# Nanobody design against Modifier of suppressor tRNAs

Target, Modifier of suppressor tRNAs (possibly a single domain): MYDVKRVIEICEEAYEKVEVVDMGNYTKIKTFYTKVCFFDEPCEMVCEYIVGVMESGIVVTRFKDKRMMVFKTIEEFSYWVGA

Starting nanobody, numbered sequentially like the target: QVQLVESGGGLVQPGGSLRLSCAASGFTFSDLDMNWYRQVPGQGLEWVTSISPDGGTTYADSVKGRFTVSRDNPKSTVSLQMNSLKPEDTGVYYCMANNDDDIDGFHWGQGTQVTVSS

Backbone model:
């Protein structure tokens, strides 16, 4: 069992905004960043990564990307986030 | 509300066959990439196979030629026919739905246990 609270904390420290959704069988964490603004263009936040805390691993996809990264430990996930 | 439910797992001898099923509800099934992953004991999740909305299939090298994925869009189901099963195929098999145009577009099932043992 992964410490979901710790994974959320890592995401909150690394990303501008996170949204946490309880899916029942896993926790989904959406991470956001502020899109770069040009003159007179409004700034908006967009989703960057979607993190799933599963019993079997911590899974990550980039928004609009089918590829998935899988981490077996919170330490591996934390190292990836810091890189 | 989106749900994926796997079924068809069980105990089988080496060389045997099983057919897994994944029933989807609460979303537009025909637009989704559908996937099978497995959790092998002591290892992380491993991708097994994918099937696109139009029926295109891809397989991990370890299962190619032994496993066949199919979908029935009217019934909102994906099936995985597993032949020539080996002990290393033992694990929990998860169905996963992915829509790369939708921020909420991936969902995971609860899993079904497959055990290949004498």
């Amino acid at each position: 069992m992964y410490d979901v609270k710790r994974v959320i904390e890592i995401c909150e420290e690394a990303y501008e905004k996170v949204e946490v959704v309880d899916m029942g069988n896993y926790t989904k964490i959406k991470t956001f960043y502020t899109k770069v603004c040009f003159f007179d263009e409004p700034c908006e936040m967009v989703c960057e990564y979607i993190v799933g805390v599963m019993e079997s691993g911590i899974v990550v996809t980039r928004f609009k990307d089918k590829r998935m990264m899988v981490f077996k430990t919170i330490e591996e996930f934390s190292y990836w986030v810091g890189a | 509300q989106v749900q994926l439910v796997e079924s068809g797992g069980g105990l089988v001898q080496p060389g045997g066959s099983l057919r897994l099923s994944c029933a989807a509800s609460g979303f537009t099934f025909s637009d989704l990439d559908m996937n099978w992953y497995r959790q092998v004991p002591g290892q992380g999740l491993e991708w097994v196979t994918s099937i696109s909305p139009d029926g295109g299939t891809t397989y991990a090298d370890s299962v190619k030629g032994r496993f066949t994925v199919s979908r029935d869009n009217p019934k909102s189901t994906v099936s995985l026919q597993m032949n020539s099963l080996k002990p290393e195929d033992t694990g929990v098999y998860y169905c996963m739905a992915n829509n790369d145009d939708d921020i909420d577009g991936f969902h995971w099932g609860q899993g079904t246990q497959v055990t290949v043992s004498s």

All structures and effects described here came from structure prediction, and binding was never measured.

## Step 1: N98Y, F106D and H107L

This CDR3 variant was predicted to engage the target less strongly than the template (the best design so far, here the starting nanobody). Binder F106 had packed against target K28 and I50 and made backbone hydrogen bonds to Y26 and K28, while N98 and H107 only grazed the target. The variant had no reliable pose. Exchanging a packed ring for a charge was the likeliest cause, although the replacements were not separated.

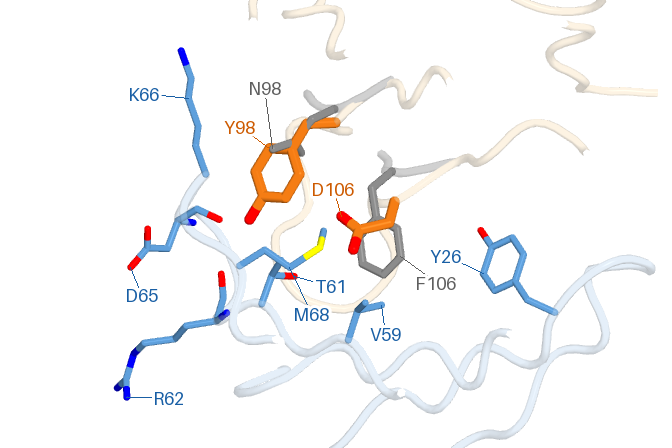
F106D and N98Y overlaid on the template's pose near target Y26, V59, T61 and K66, with old side chains gray, new ones orange and target residues blue. The close-ups each come from a single predicted structure, whose polar contacts are dashed; the text counts only contacts that most of the models share.

## Step 2: D100Y

The predicted outcome of D100Y, in CDR3, was improved engagement. The aspartate had rested against target K64 and K66. Tyrosine kept those contacts, reached D65 and formed a backbone-to-backbone hydrogen bond with K64. Its ring probably suited the long hydrocarbon stems of the lysines. Elsewhere, binder F106 gained packing on target M68 and I103 lost it on F63. D100Y was carried forward.

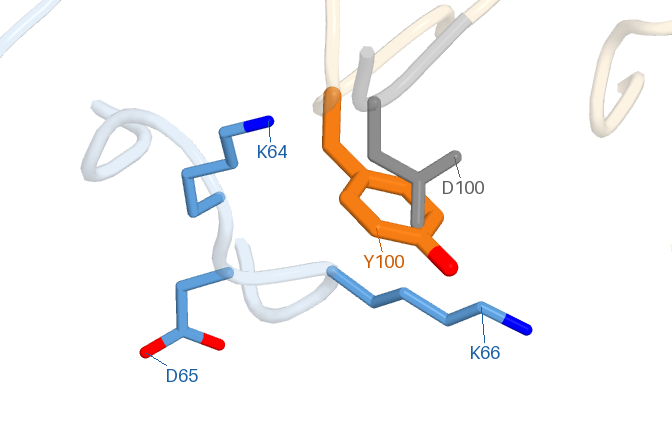
D100Y with target K64, D65 and K66.

## Step 3: I103P, F106W and H107W

Between the template and this CDR3 variant, the better predicted binder was the variant. Binder P103 traded isoleucine's packing on target F32 and C47 for packing on F63 and a backbone hydrogen bond to K30. W106 covered much the same strand surface as phenylalanine (target Y26, K28, I50, V51, G52, V59 and T61) and added a hydrogen bond to T61, plausibly through its ring NH.

Position 106 lost its M68 contact and its backbone bond to Y26, which binder W108 now bonded instead of N25. W107, like histidine, remained peripheral. All three replacements entered the template, and none could be credited individually.

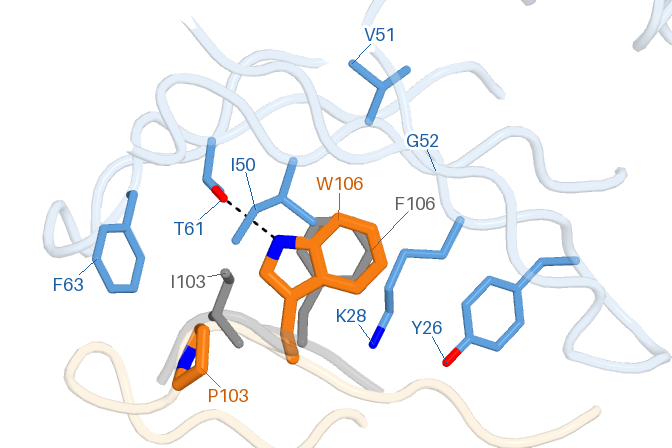
F106W and I103P with target Y26, K28, I50, T61 and F63.

## Step 4: D33F

The D33F variant was predicted to engage the target far less strongly than the template. Binder D33, in CDR1, had formed a salt bridge with target K66. Phenylalanine could not supply that charge, which probably explained why no dependable pose emerged.

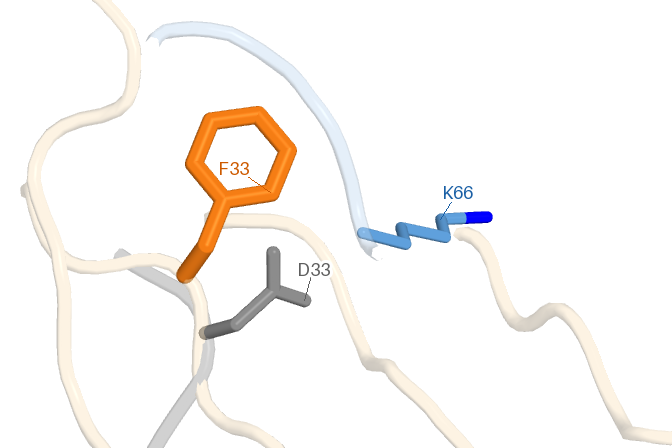
D33F with target K66.

## Step 5: D104V

For D104V, in CDR3, the computed outcome was a large loss of engagement. Valine preserved the backbone hydrogen bond to target K28 but gave up the salt bridge with K30. Hydrogen bonds from binder Q39 and Y94 to target S56 also disappeared. The backbone contact evidently could not compensate for the missing charge.

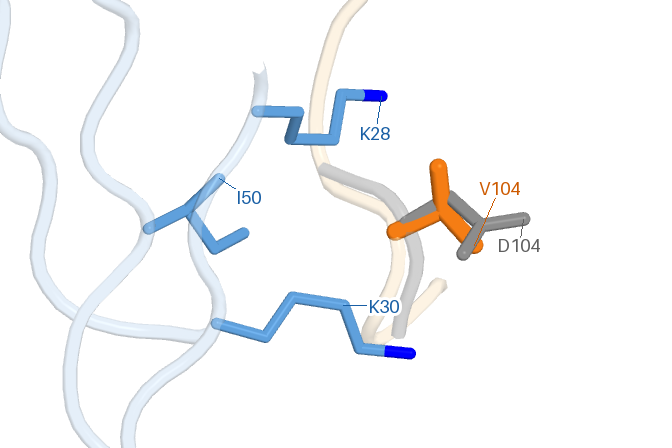
D104V with target K28, K30 and I50.

## Step 6: D33L, N98P and P103E

Of the template and this variant, the template was by far the better predicted binder. Binder D33 had paired with target K66, P103 had touched K30 and F63, and N98 had held no lasting contact. The variant could not be placed with confidence. Removing the D33 charge may have sufficed, as in step 4, but the other replacements could have contributed.

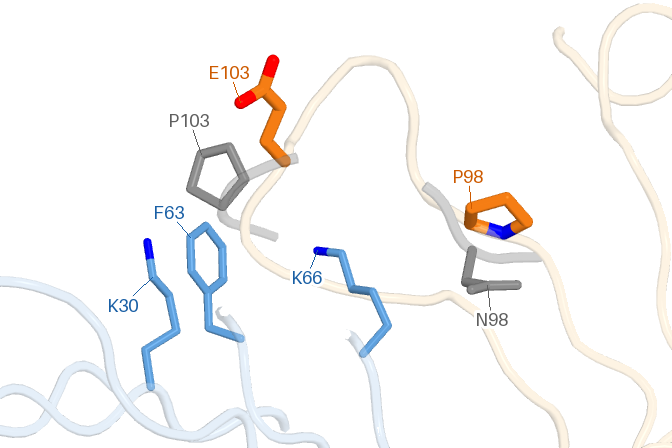
P103E and N98P with target K30, F63 and K66.

## Step 7: D33P

With D33P, the binder was expected to engage the target much more weakly than the template did. The salt bridge partner of target K66 was again removed, and the pose was uncertain. Proline might also distort CDR1, but the similar results with aromatic and aliphatic residues pointed to the lost carboxylate.

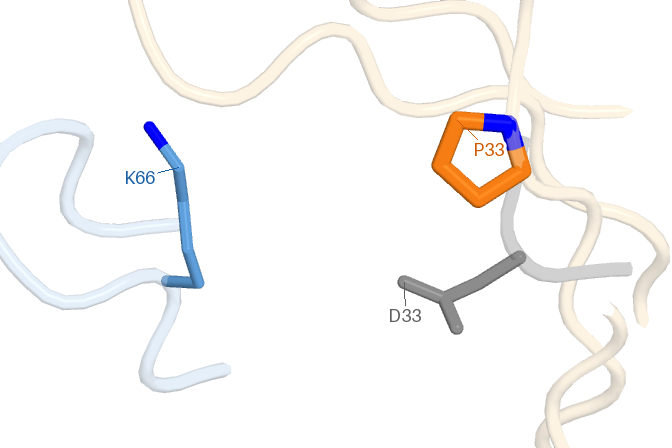
D33P with target K66.

## Step 8: Y100D and W107H

Restoring these two starting residues led to a predicted loss of engagement. Binder Y100 had packed on target K64 and K66, whereas aspartate reached only K64. Either residue at 107 merely brushed target M23, Y26 and K28. Hydrogen bonds from binder Q39 to S56 and from the D104 backbone to K28 were also lost. Step 2 suggested that the tyrosine mattered, though a role for W107 remained possible.

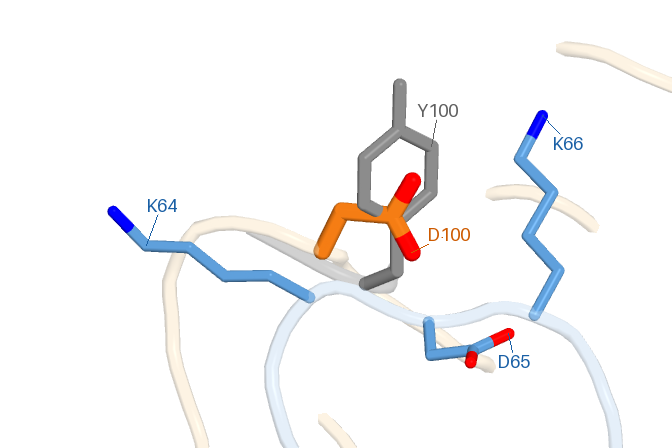
Y100D with target K64, D65 and K66.

## Step 9: D104Y

Compared with D104Y, the template was predicted to be much the better binder. Aspartate had held target K28 through the backbone and K30 through a salt bridge; tyrosine gave no trustworthy pose. Both a small and a large uncharged residue had now fared poorly here, suggesting that charge mattered more than size.

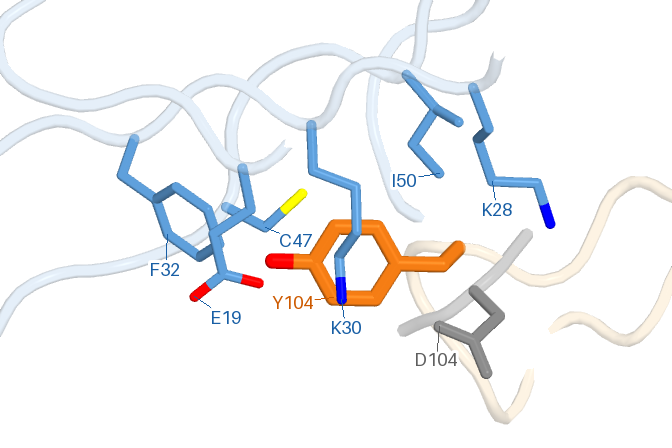
D104Y overlaid on the template's pose, with target K28, K30, F32, C47 and I50.

## Step 10: W106E

The W106E variant engaged the target far less strongly than the template in the prediction. Tryptophan had spread across the strands around target Y26, I50, G52 and V59 and hydrogen-bonded to T61. Glutamate yielded no settled pose. Despite the nearby K28, this largely nonpolar surface appeared to need a ring rather than an acid, consistent with F106D in step 1.

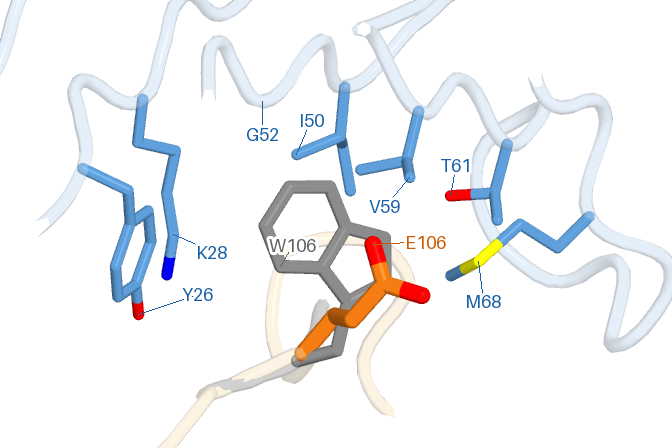
W106E overlaid on the template's pose, with target Y26, K28, I50, V59 and T61.

## Step 11: N98D and D101Y

The modelled outcome of this CDR3 pair was better engagement. Binder position 98 went from no lasting contact to a light touch on target D65, while position 101 still skimmed F63 and no longer K64. Binder Q39 and Y94 lost their hydrogen bonds to S56, and Y100 its packing on K66. The contacts did not explain the gain. Both replacements were kept.

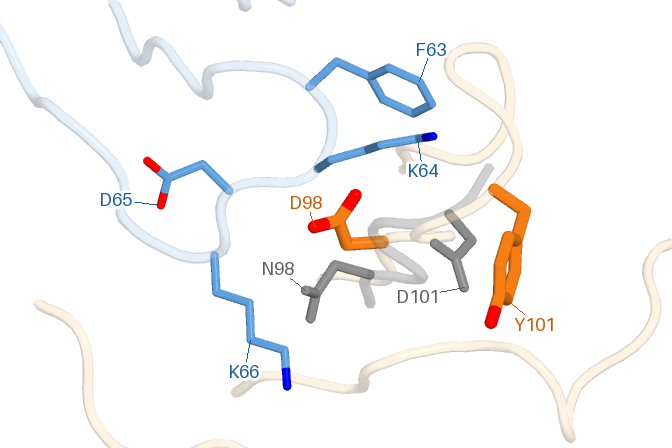
D101Y and N98D with target F63, K64, D65 and K66.

## Step 12: L32N

Of the template and the L32N variant, the variant was predicted to bind better. Neither residue at this CDR1 position made steady contact with the target, but binder D98 now formed a salt bridge with target K66. The effect was presumably indirect, perhaps a shift in how the loops sat together. L32N joined the template.

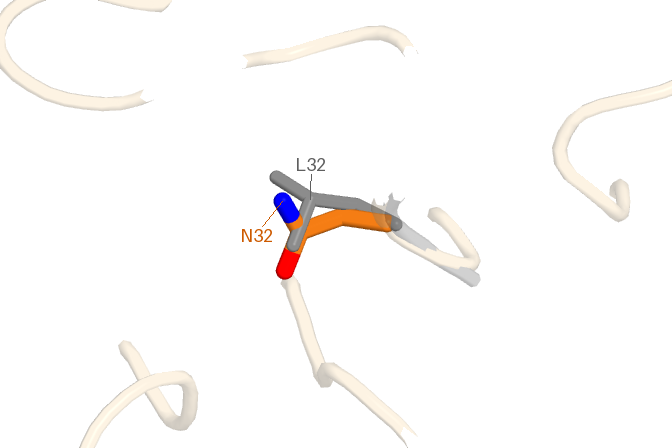
L32N, with no target residue close enough to be drawn.

## Step 13: D102F

The D102F variant was computed to engage the target much less strongly than the template. Binder D102, in CDR3, had only grazed target F63, yet phenylalanine left the complex without a reliable pose. So faint a contact could not account for the loss.

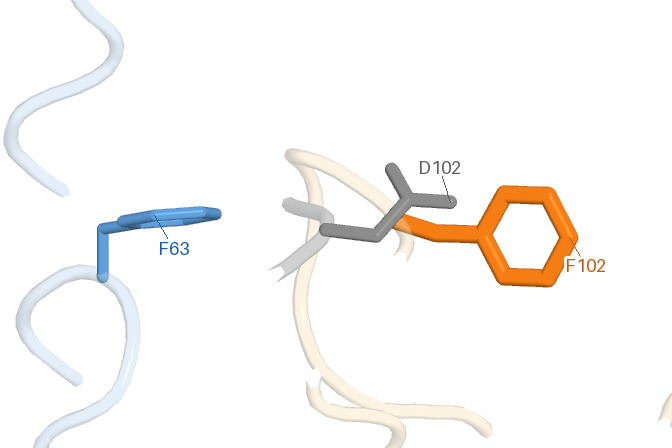
D102F with target F63.

## Step 14: D98I, N99M and D102G

Together, these CDR3 replacements produced a large predicted loss. Binder D98 had paired with target K66, while N99 and D102 lay at the fringe of F63. No convincing pose was found. Removing the salt bridge, losing D102 or loosening the loop with glycine could each have been responsible.

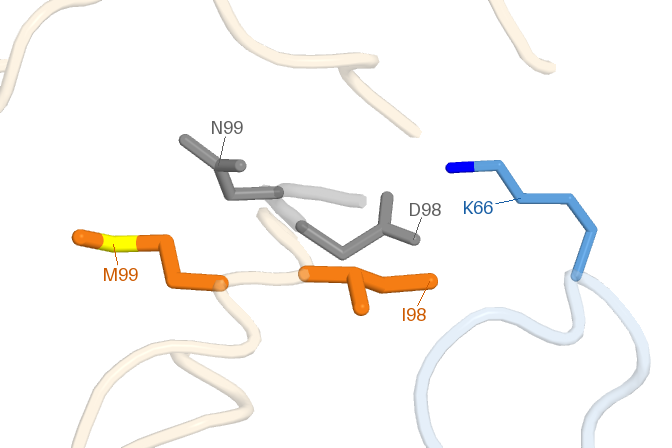
D98I and N99M overlaid on the template's pose, with target K66.

## Step 15: Y101F

Between Y101F and the template, the far better predicted binder was the template. Both rings made only glancing contact with target F63. However, the salt bridge from binder D98 to K66 and the backbone bond from D104 to K28 vanished. New packing of binder Y94 on M54 and S56, and a backbone bond from Y100 to K64, did not compensate. The tyrosine hydroxyl may have helped organize CDR3.

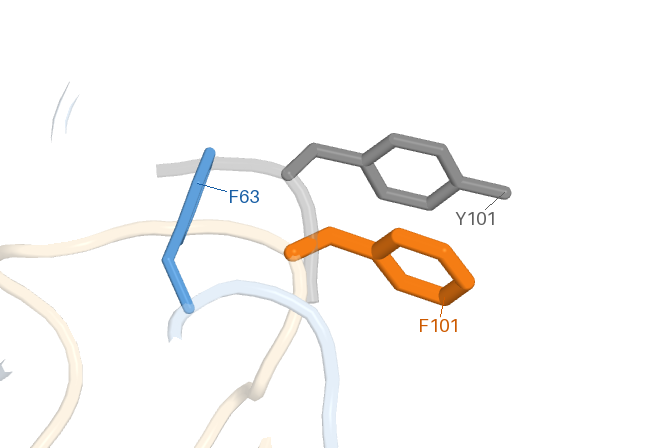
Y101F with target F63.

## Step 16: D102Y

The D102Y variant was expected to engage the target far more weakly than the template. As with phenylalanine, a marginal contact with target F63 gave way to an uncertain pose. Since the glycine-containing variant also fared poorly, aspartate may have supported the loop's shape or complemented the lysine-rich site.

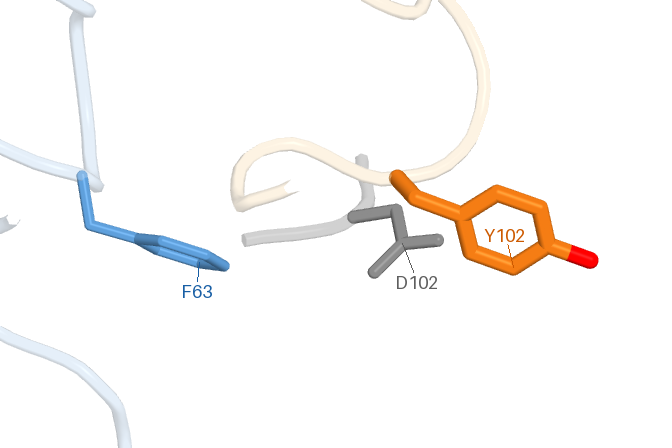
D102Y with target F63.

## Step 17: P103T

The predicted outcome of P103T was a loss of engagement. Threonine retained proline's packing on target C47 and F63 and added a hydrogen bond to K30, so the contacts did not explain the result. Proline's rigidity may have held CDR3 in a favorable shape. P103 was retained.

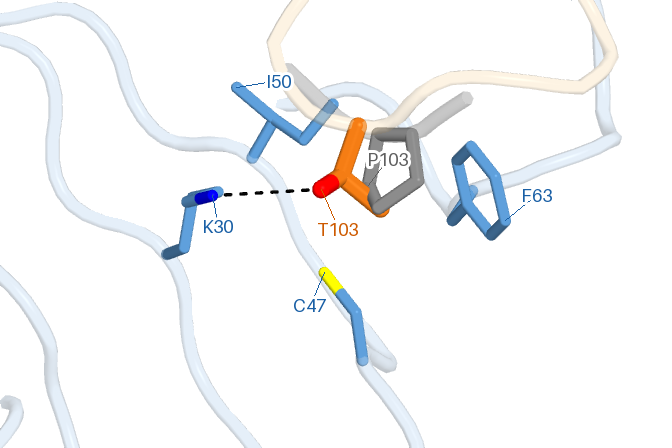
P103T with target K30, C47, I50 and F63.

## Final design

The best design was the template from step 12, carrying L32N, N98D, D100Y, D101Y, I103P, F106W and H107W. It was predicted to bind far better than the starting nanobody, with a confidently modelled interface.

Final sequence: QVQLVESGGGLVQPGGSLRLSCAASGFTFSDNDMNWYRQVPGQGLEWVTSISPDGGTTYADSVKGRFTVSRDNPKSTVSLQMNSLKPEDTGVYYCMADNYYDPDGWWWGQGTQVTVSS

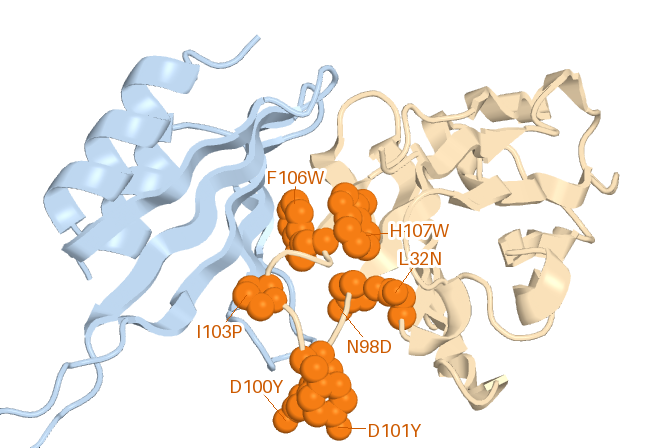
The final complex, with the target pale blue, the binder pale orange and side chains that differ from the start as orange spheres.

## What the target wants from a binder

The predictions favored a large aromatic anchor together with acids facing the target's lysines. Binder W106 covered the strand surface around target Y26, K28, I50, G52 and V59 and hydrogen-bonded to T61. Binder D33 and D98 paired with K66, and D104 with K30. Tyrosine was preferred over aspartate at 100, against K64, and proline over threonine at 103, against C47 and F63.

The binder's framework, which was never varied, completed the interface. Y37 and W108 packed on target M68, with W108 also on Y26 and M54. Q39 and L45 met S56, and G109 and Q110 met N25.

The predictions argued against uncharged residues at 33 or 104, an acid at 106 and aromatics at 102. They also favored keeping N32, Y101 and D102, which had little or no target contact but may have shaped the loops that carried the interface.